Researcher: What surface does this minibinder cover on MobC, the plasmid mobilization relaxosome protein from Flavobacterium?
Target: MEDQQNNRTKWLHVRLKPEEFEKLQKRFRRSACLKMSDFLRRHLMKKPLINNYRNRSLDDFMDEMIILRKELNAIGNNLNQTVKRLHTLNQIHEFRQWLTAYELEKRILSNKIDDIKKRIQNIAEKWLQ
Starting binder: MSEEERKHVELMTLKSEALIKIAQLEGKHQAAADYSRAFNQAKGEGDIDEMERLLVEFMKIIL

This is the structural model for those sequences.
């Protein structure tokens, strides 16, 4: 009963150049959509006009991603410095100490990476709403 | 291209760079290289829909 009152009853008609139609079909085939009508409807409704609040939110997301990129680069630099220290070791006891520190550092960095993943996921969820 | 669309592409690019770096730090070098190549090709072609598809798929792999 309610589904009949919410049925789609309006049509849109548009002419496309052959190359435009081929491009559209290519995009549809690569999408997860089973029907062309669903694919088209999602794209037509996907990008409403952005108001001032959405503009600020987008800037906030970009700022957070820039911060996260800096944190990831710092993690990479720390690992590179640890690997470079390996080249300076001359004795087995130094290697043992290096390995212990490396294992601890790697665990700490894995936890930081997991935190960064959660922050990226949170940004993605807010954007997709 | 509108300013909002430009910022959307920039945000996707920033997310892509972060995911590539995470994959590299986790030793998933082939996945990072394959994704980077495909995403940058889509970006160079201006294929925003393909950029989004690739990004969502890569997020499922890495996150």

Modeller: It covers a helical face, largely hydrophobic with charged residues along it, mostly using its own first helix. The structures and binding changes here are all computed, with none confirmed by measurement.

Researcher: The first round makes the replacement E10→V in binder helix 1. What happens?

Modeller: It comes out far behind in the prediction. E10 rests against target M62, and with valine the binder cannot be placed reliably. Valine's branching near the backbone may suit this helix poorly.

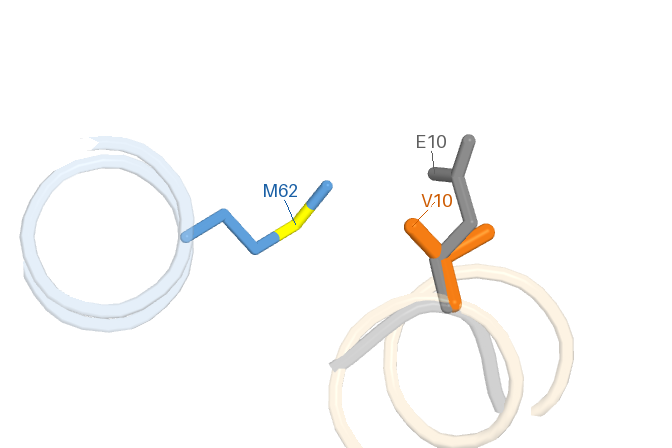
E10→V laid onto the earlier pose beside target M62, with the old side chain gray, the new orange and target residues blue. Each close-up shows one of several predicted models, with close polar atoms joined by dashes; only those that persist from model to model count as bonds in the text.

Researcher: What about K15→W in the same helix?

Modeller: The modelled interaction gets stronger, making this the current lead. Lysine touches only target M65, while tryptophan also reaches I120, I123, A124 and W127. A broad ring probably fills this hydrophobic patch better than a charged chain.

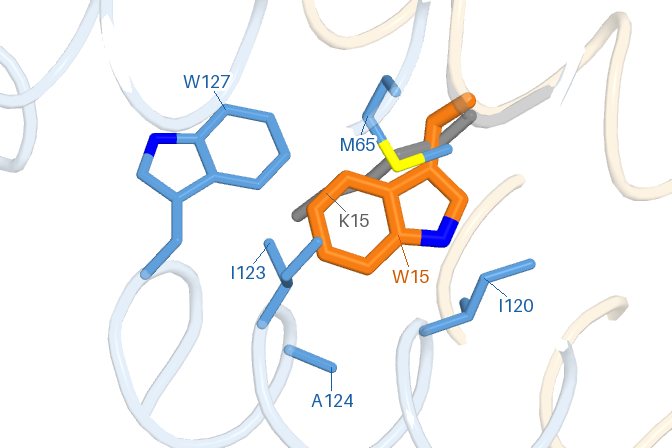
K15→W with target M65, I120, I123, A124 and W127.

Researcher: And E4→Y with H8→N?

Modeller: The pair ranks higher, and both are kept. E4 only grazes target N55 and L58, whereas tyrosine lies against I50, R54 and L58. N8 keeps histidine's contact with target W127 and adds a hydrogen bond. Either replacement could be responsible.

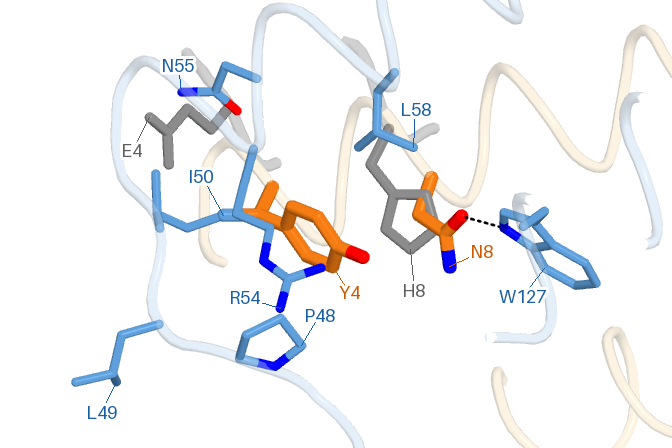
E4→Y and H8→N near target I50, R54, L58 and W127.

Researcher: How does I48→L in helix 3 fare?

Modeller: It ranks about level, so I48 stays. Isoleucine just brushes target R27 and leucine makes no lasting contact, so little seems at stake.

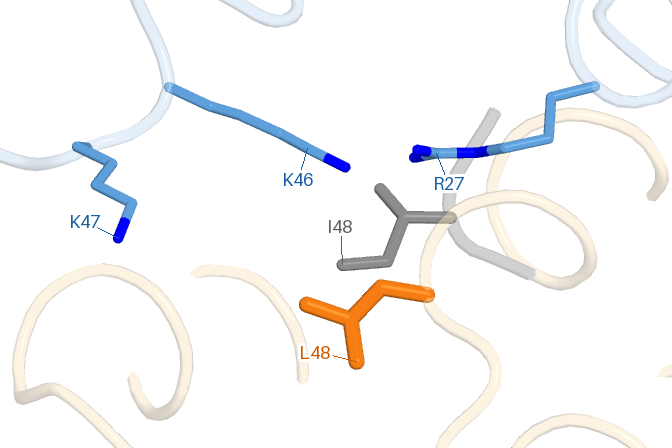
I48→L near target R27, K46 and K47.

Researcher: L19→F together with I22→A?

Modeller: That is a far poorer predicted binder, with no dependable placement, and is dropped. L19 meets target I120, and I22 meets L72 and K117. Phenylalanine may crowd its site, or alanine may leave a gap.

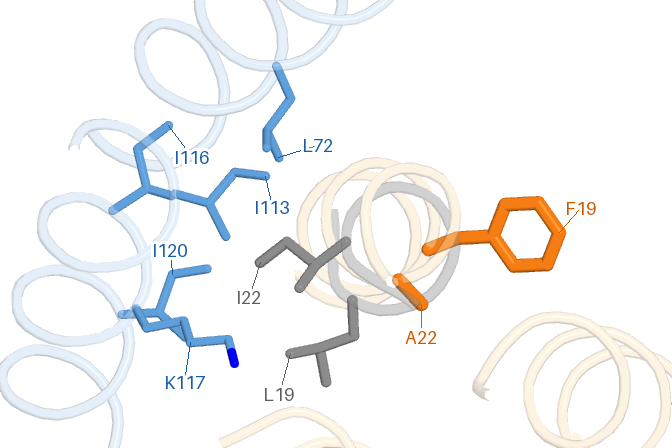
L19→F and I22→A laid onto the earlier pose near target L72, K117 and I120.

Researcher: What does I22→V do alongside L63→R, at the binder's tail?

Modeller: The calculation heavily disfavors it, and neither is kept. Valine retains isoleucine's partners, but arginine gives up leucine's packing against target K117, I120 and Q121, scarcely reaching K117. A positive charge beside that lysine may hurt, though the smaller valine could contribute.

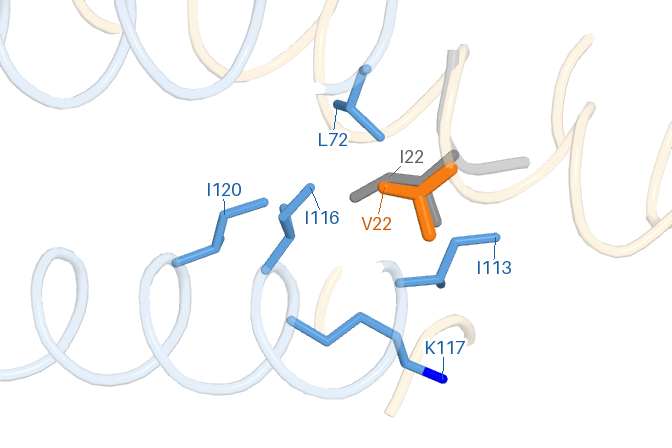
I22→V near target L72 and K117.

Researcher: And E26→G, back in helix 1?

Modeller: It ranks much lower, so E26 remains. Glycine loses the salt bridge to target K117 and also tends to loosen helices. Both effects plausibly count.

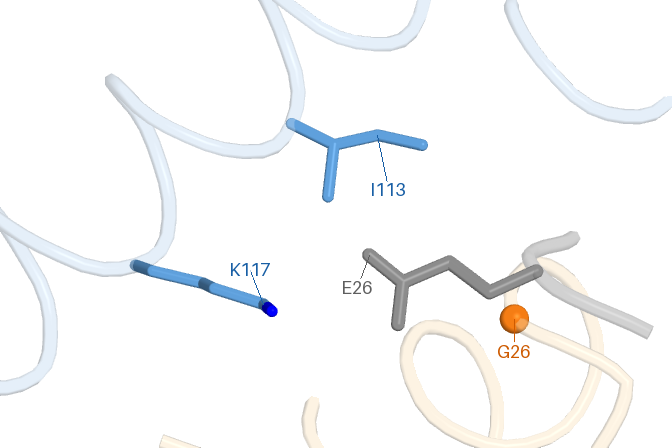
E26→G near target I113 and K117.

Researcher: What comes of E45→W in helix 2?

Modeller: It comes out ahead in the prediction and joins the current lead. Neither side chain touches the target consistently, so the contacts leave this gain unexplained.

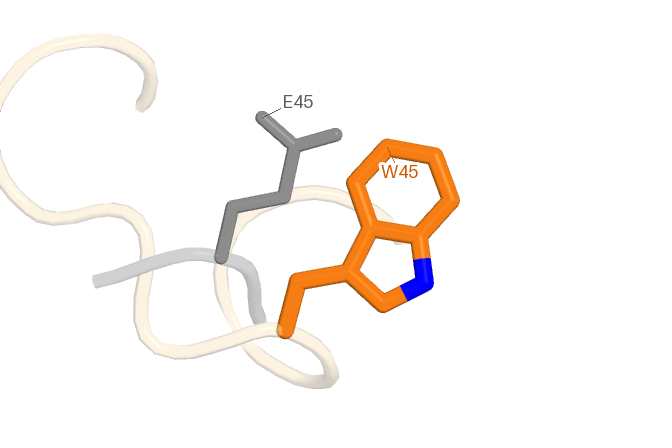
E45→W, with no target residue close enough to draw.

Researcher: M12→W in helix 1, with D47→E in a loop?

Modeller: The modelled interaction gets weaker, and both are discarded. Tryptophan touches target W127 as methionine does, but E47 lacks aspartate's salt bridge to R30. Binder Y4 and N8 also lose hydrogen bonds to target R54 and W127, perhaps because the bulkier ring shifts the helix.

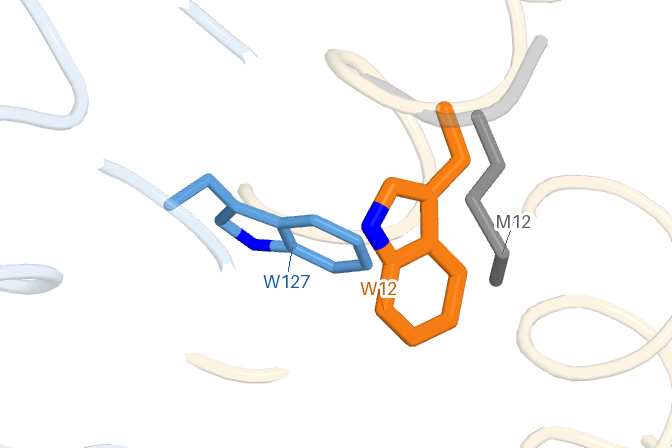
M12→W beside target W127.

Researcher: What about E10→H?

Modeller: The prediction hardly moves, and E10 stays. Histidine keeps the contact with target M62. Negative charge therefore seems unnecessary here, and valine's difficulty may lie in its shape or nonpolar character.

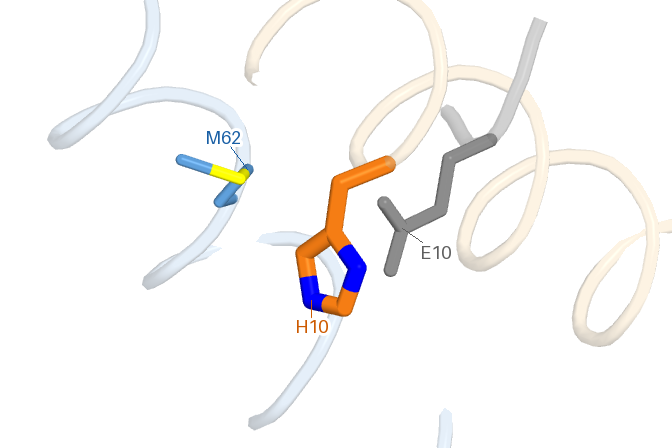
E10→H beside target M62.

Researcher: And E3→N, near the binder's start?

Modeller: It ranks about the same and is not adopted. Both side chains only skim target N55, suggesting a peripheral position.

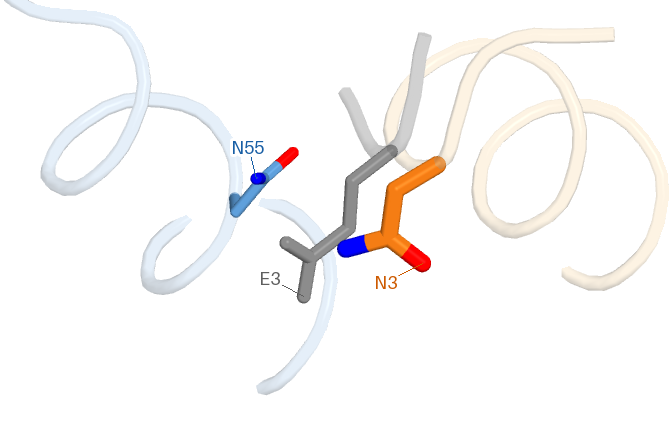
E3→N near target N55.

Researcher: How about L25→E in helix 1 with L55→V in helix 3?

Modeller: The pair falls far behind in the prediction, with no trustworthy arrangement on the target, so both leucines stay. L25 sits against target I75 and I113, and L55 against W127. Burying a charge between isoleucines is probably costly, but shortening L55 may matter too.

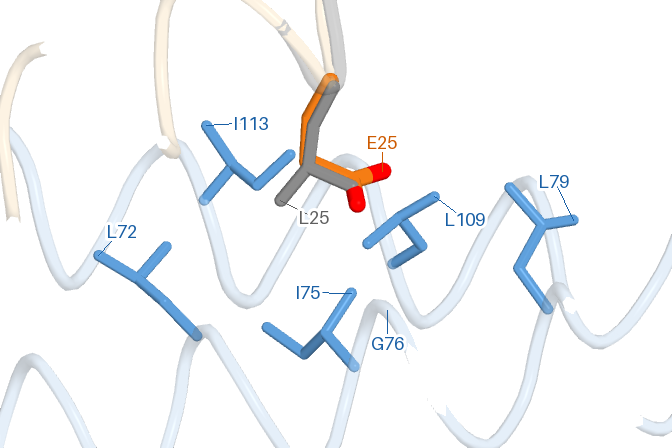
L25→E laid onto the earlier pose near target I75 and I113.

Researcher: L11→I with A18→L, both in helix 1?

Modeller: This ranks far lower and is set aside. Position 11 keeps target M62 but trades F61 for L58 and W127. Where A18 hardly reaches target L72, leucine presses against M65, L68, R69, L72 and I120. Meanwhile binder Y4 loses R54 and L58, so the added bulk or altered branching may displace the helix.

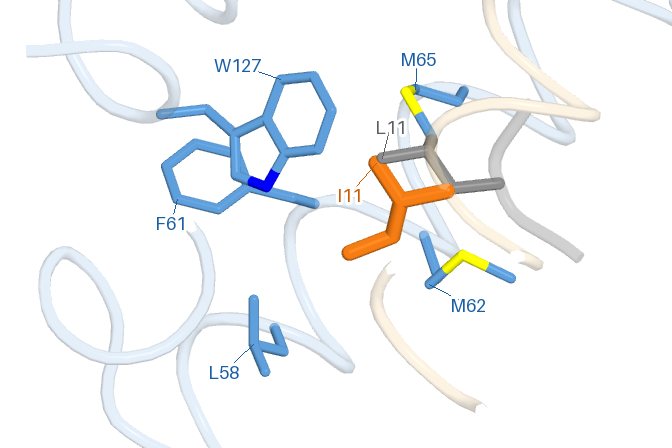
L11→I among target L58, F61, M62 and W127.

Researcher: What does D47→N do alone?

Modeller: The predicted binding is essentially unchanged, and D47 is retained. The salt bridge to target R30 disappears, so it looks dispensable. That points toward M12→W as the likelier problem in the round with D47→E.

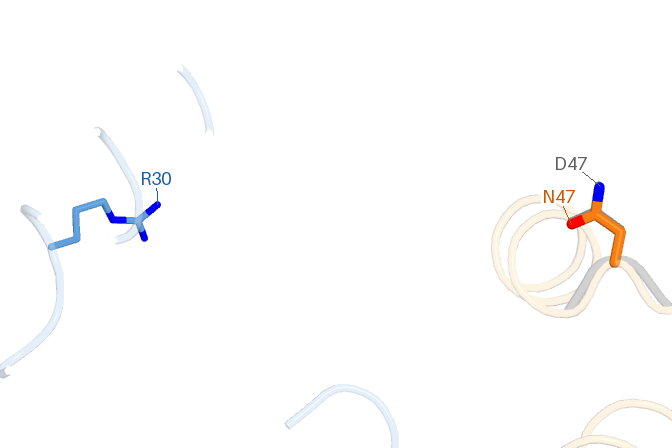
D47→N near target R30.

Researcher: And W15→F with D49→R in helix 3?

Modeller: The calculation favors this pair, which becomes the current lead. Phenylalanine keeps all of tryptophan's partners, while binder L11 gains target W127 and L14 regains M65. R49 forfeits aspartate's salt bridge to target R27, and some other contacts go, including L19's with I120. The smaller ring may let its neighbours settle closer, but the credit cannot be divided.

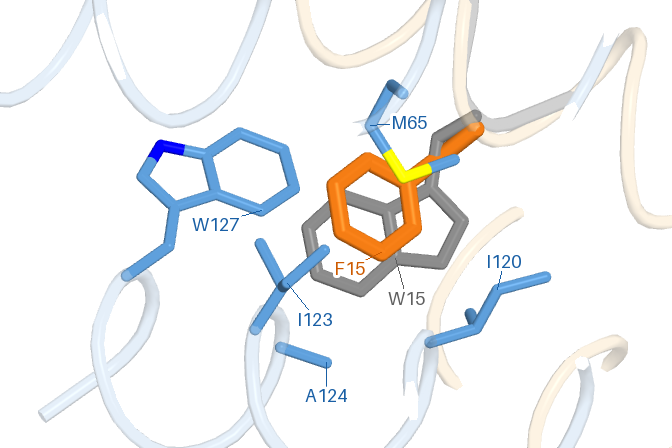
W15→F, with the old binder laid onto the new pose, among target M65, I120, I123, A124 and W127.

Researcher: What about L11→F with L63→V?

Modeller: It finishes roughly even in the prediction, so neither is taken up. Phenylalanine adds target L58 and I123 to leucine's contacts, though binder F15 loses I123. V63 keeps target K117 but loses I120 and Q121. Gains and losses may cancel.

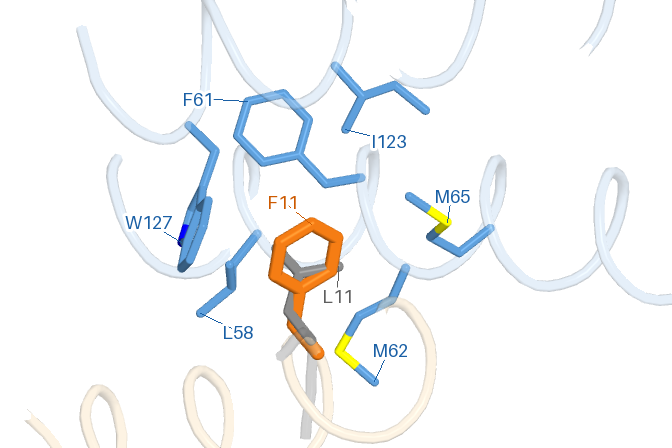
L11→F among target L58, F61, M62, M65, I123 and W127.

Researcher: Which design is best overall?

Modeller: The one carrying E4→Y, H8→N, K15→F, E45→W and D49→R. It is a far better predicted binder than the start, with a confidently modelled interface.
Final binder: MSEYERKNVELMTLFSEALIKIAQLEGKHQAAADYSRAFNQAKGWGDIREMERLLVEFMKIIL

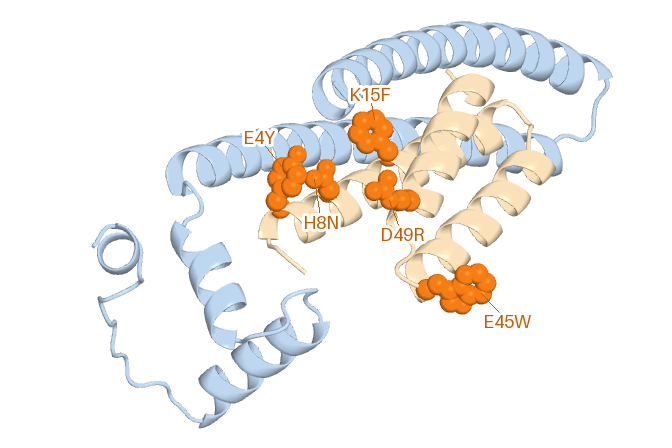
The final complex, with the target pale blue, the binder pale orange and side chains that differ from the start as orange spheres.

Researcher: So what does this target want from a binder?

Modeller: The predictions favor a hydrophobic stripe along binder helix 1. An aromatic ring at position 15 covers the target patch from M65 to W127, flanked by L11 and L14 around M62 and M65. Further along, I22 meets target L72 and L25 meets I75 and I113. L55, M59 and L63 add nonpolar support from the binder's other end.

Around that stripe, they favor Y4 against target R54 and L58 together with N8 hydrogen bonding to W127, and E26 paired with K117. Binder K7 and E17 form salt bridges to target D59 and R69, though neither is varied. Position 10 accepts glutamate or histidine, and the bridges to target R27 and R30 appear expendable.

The calculation disfavors valine at binder position 10 and glycine at 26. On the less certain evidence of paired replacements, it also argues against charge at 25 or 63, smaller side chains at 22 or 55, isoleucine at 11, and extra bulk at 12, 18 or 19.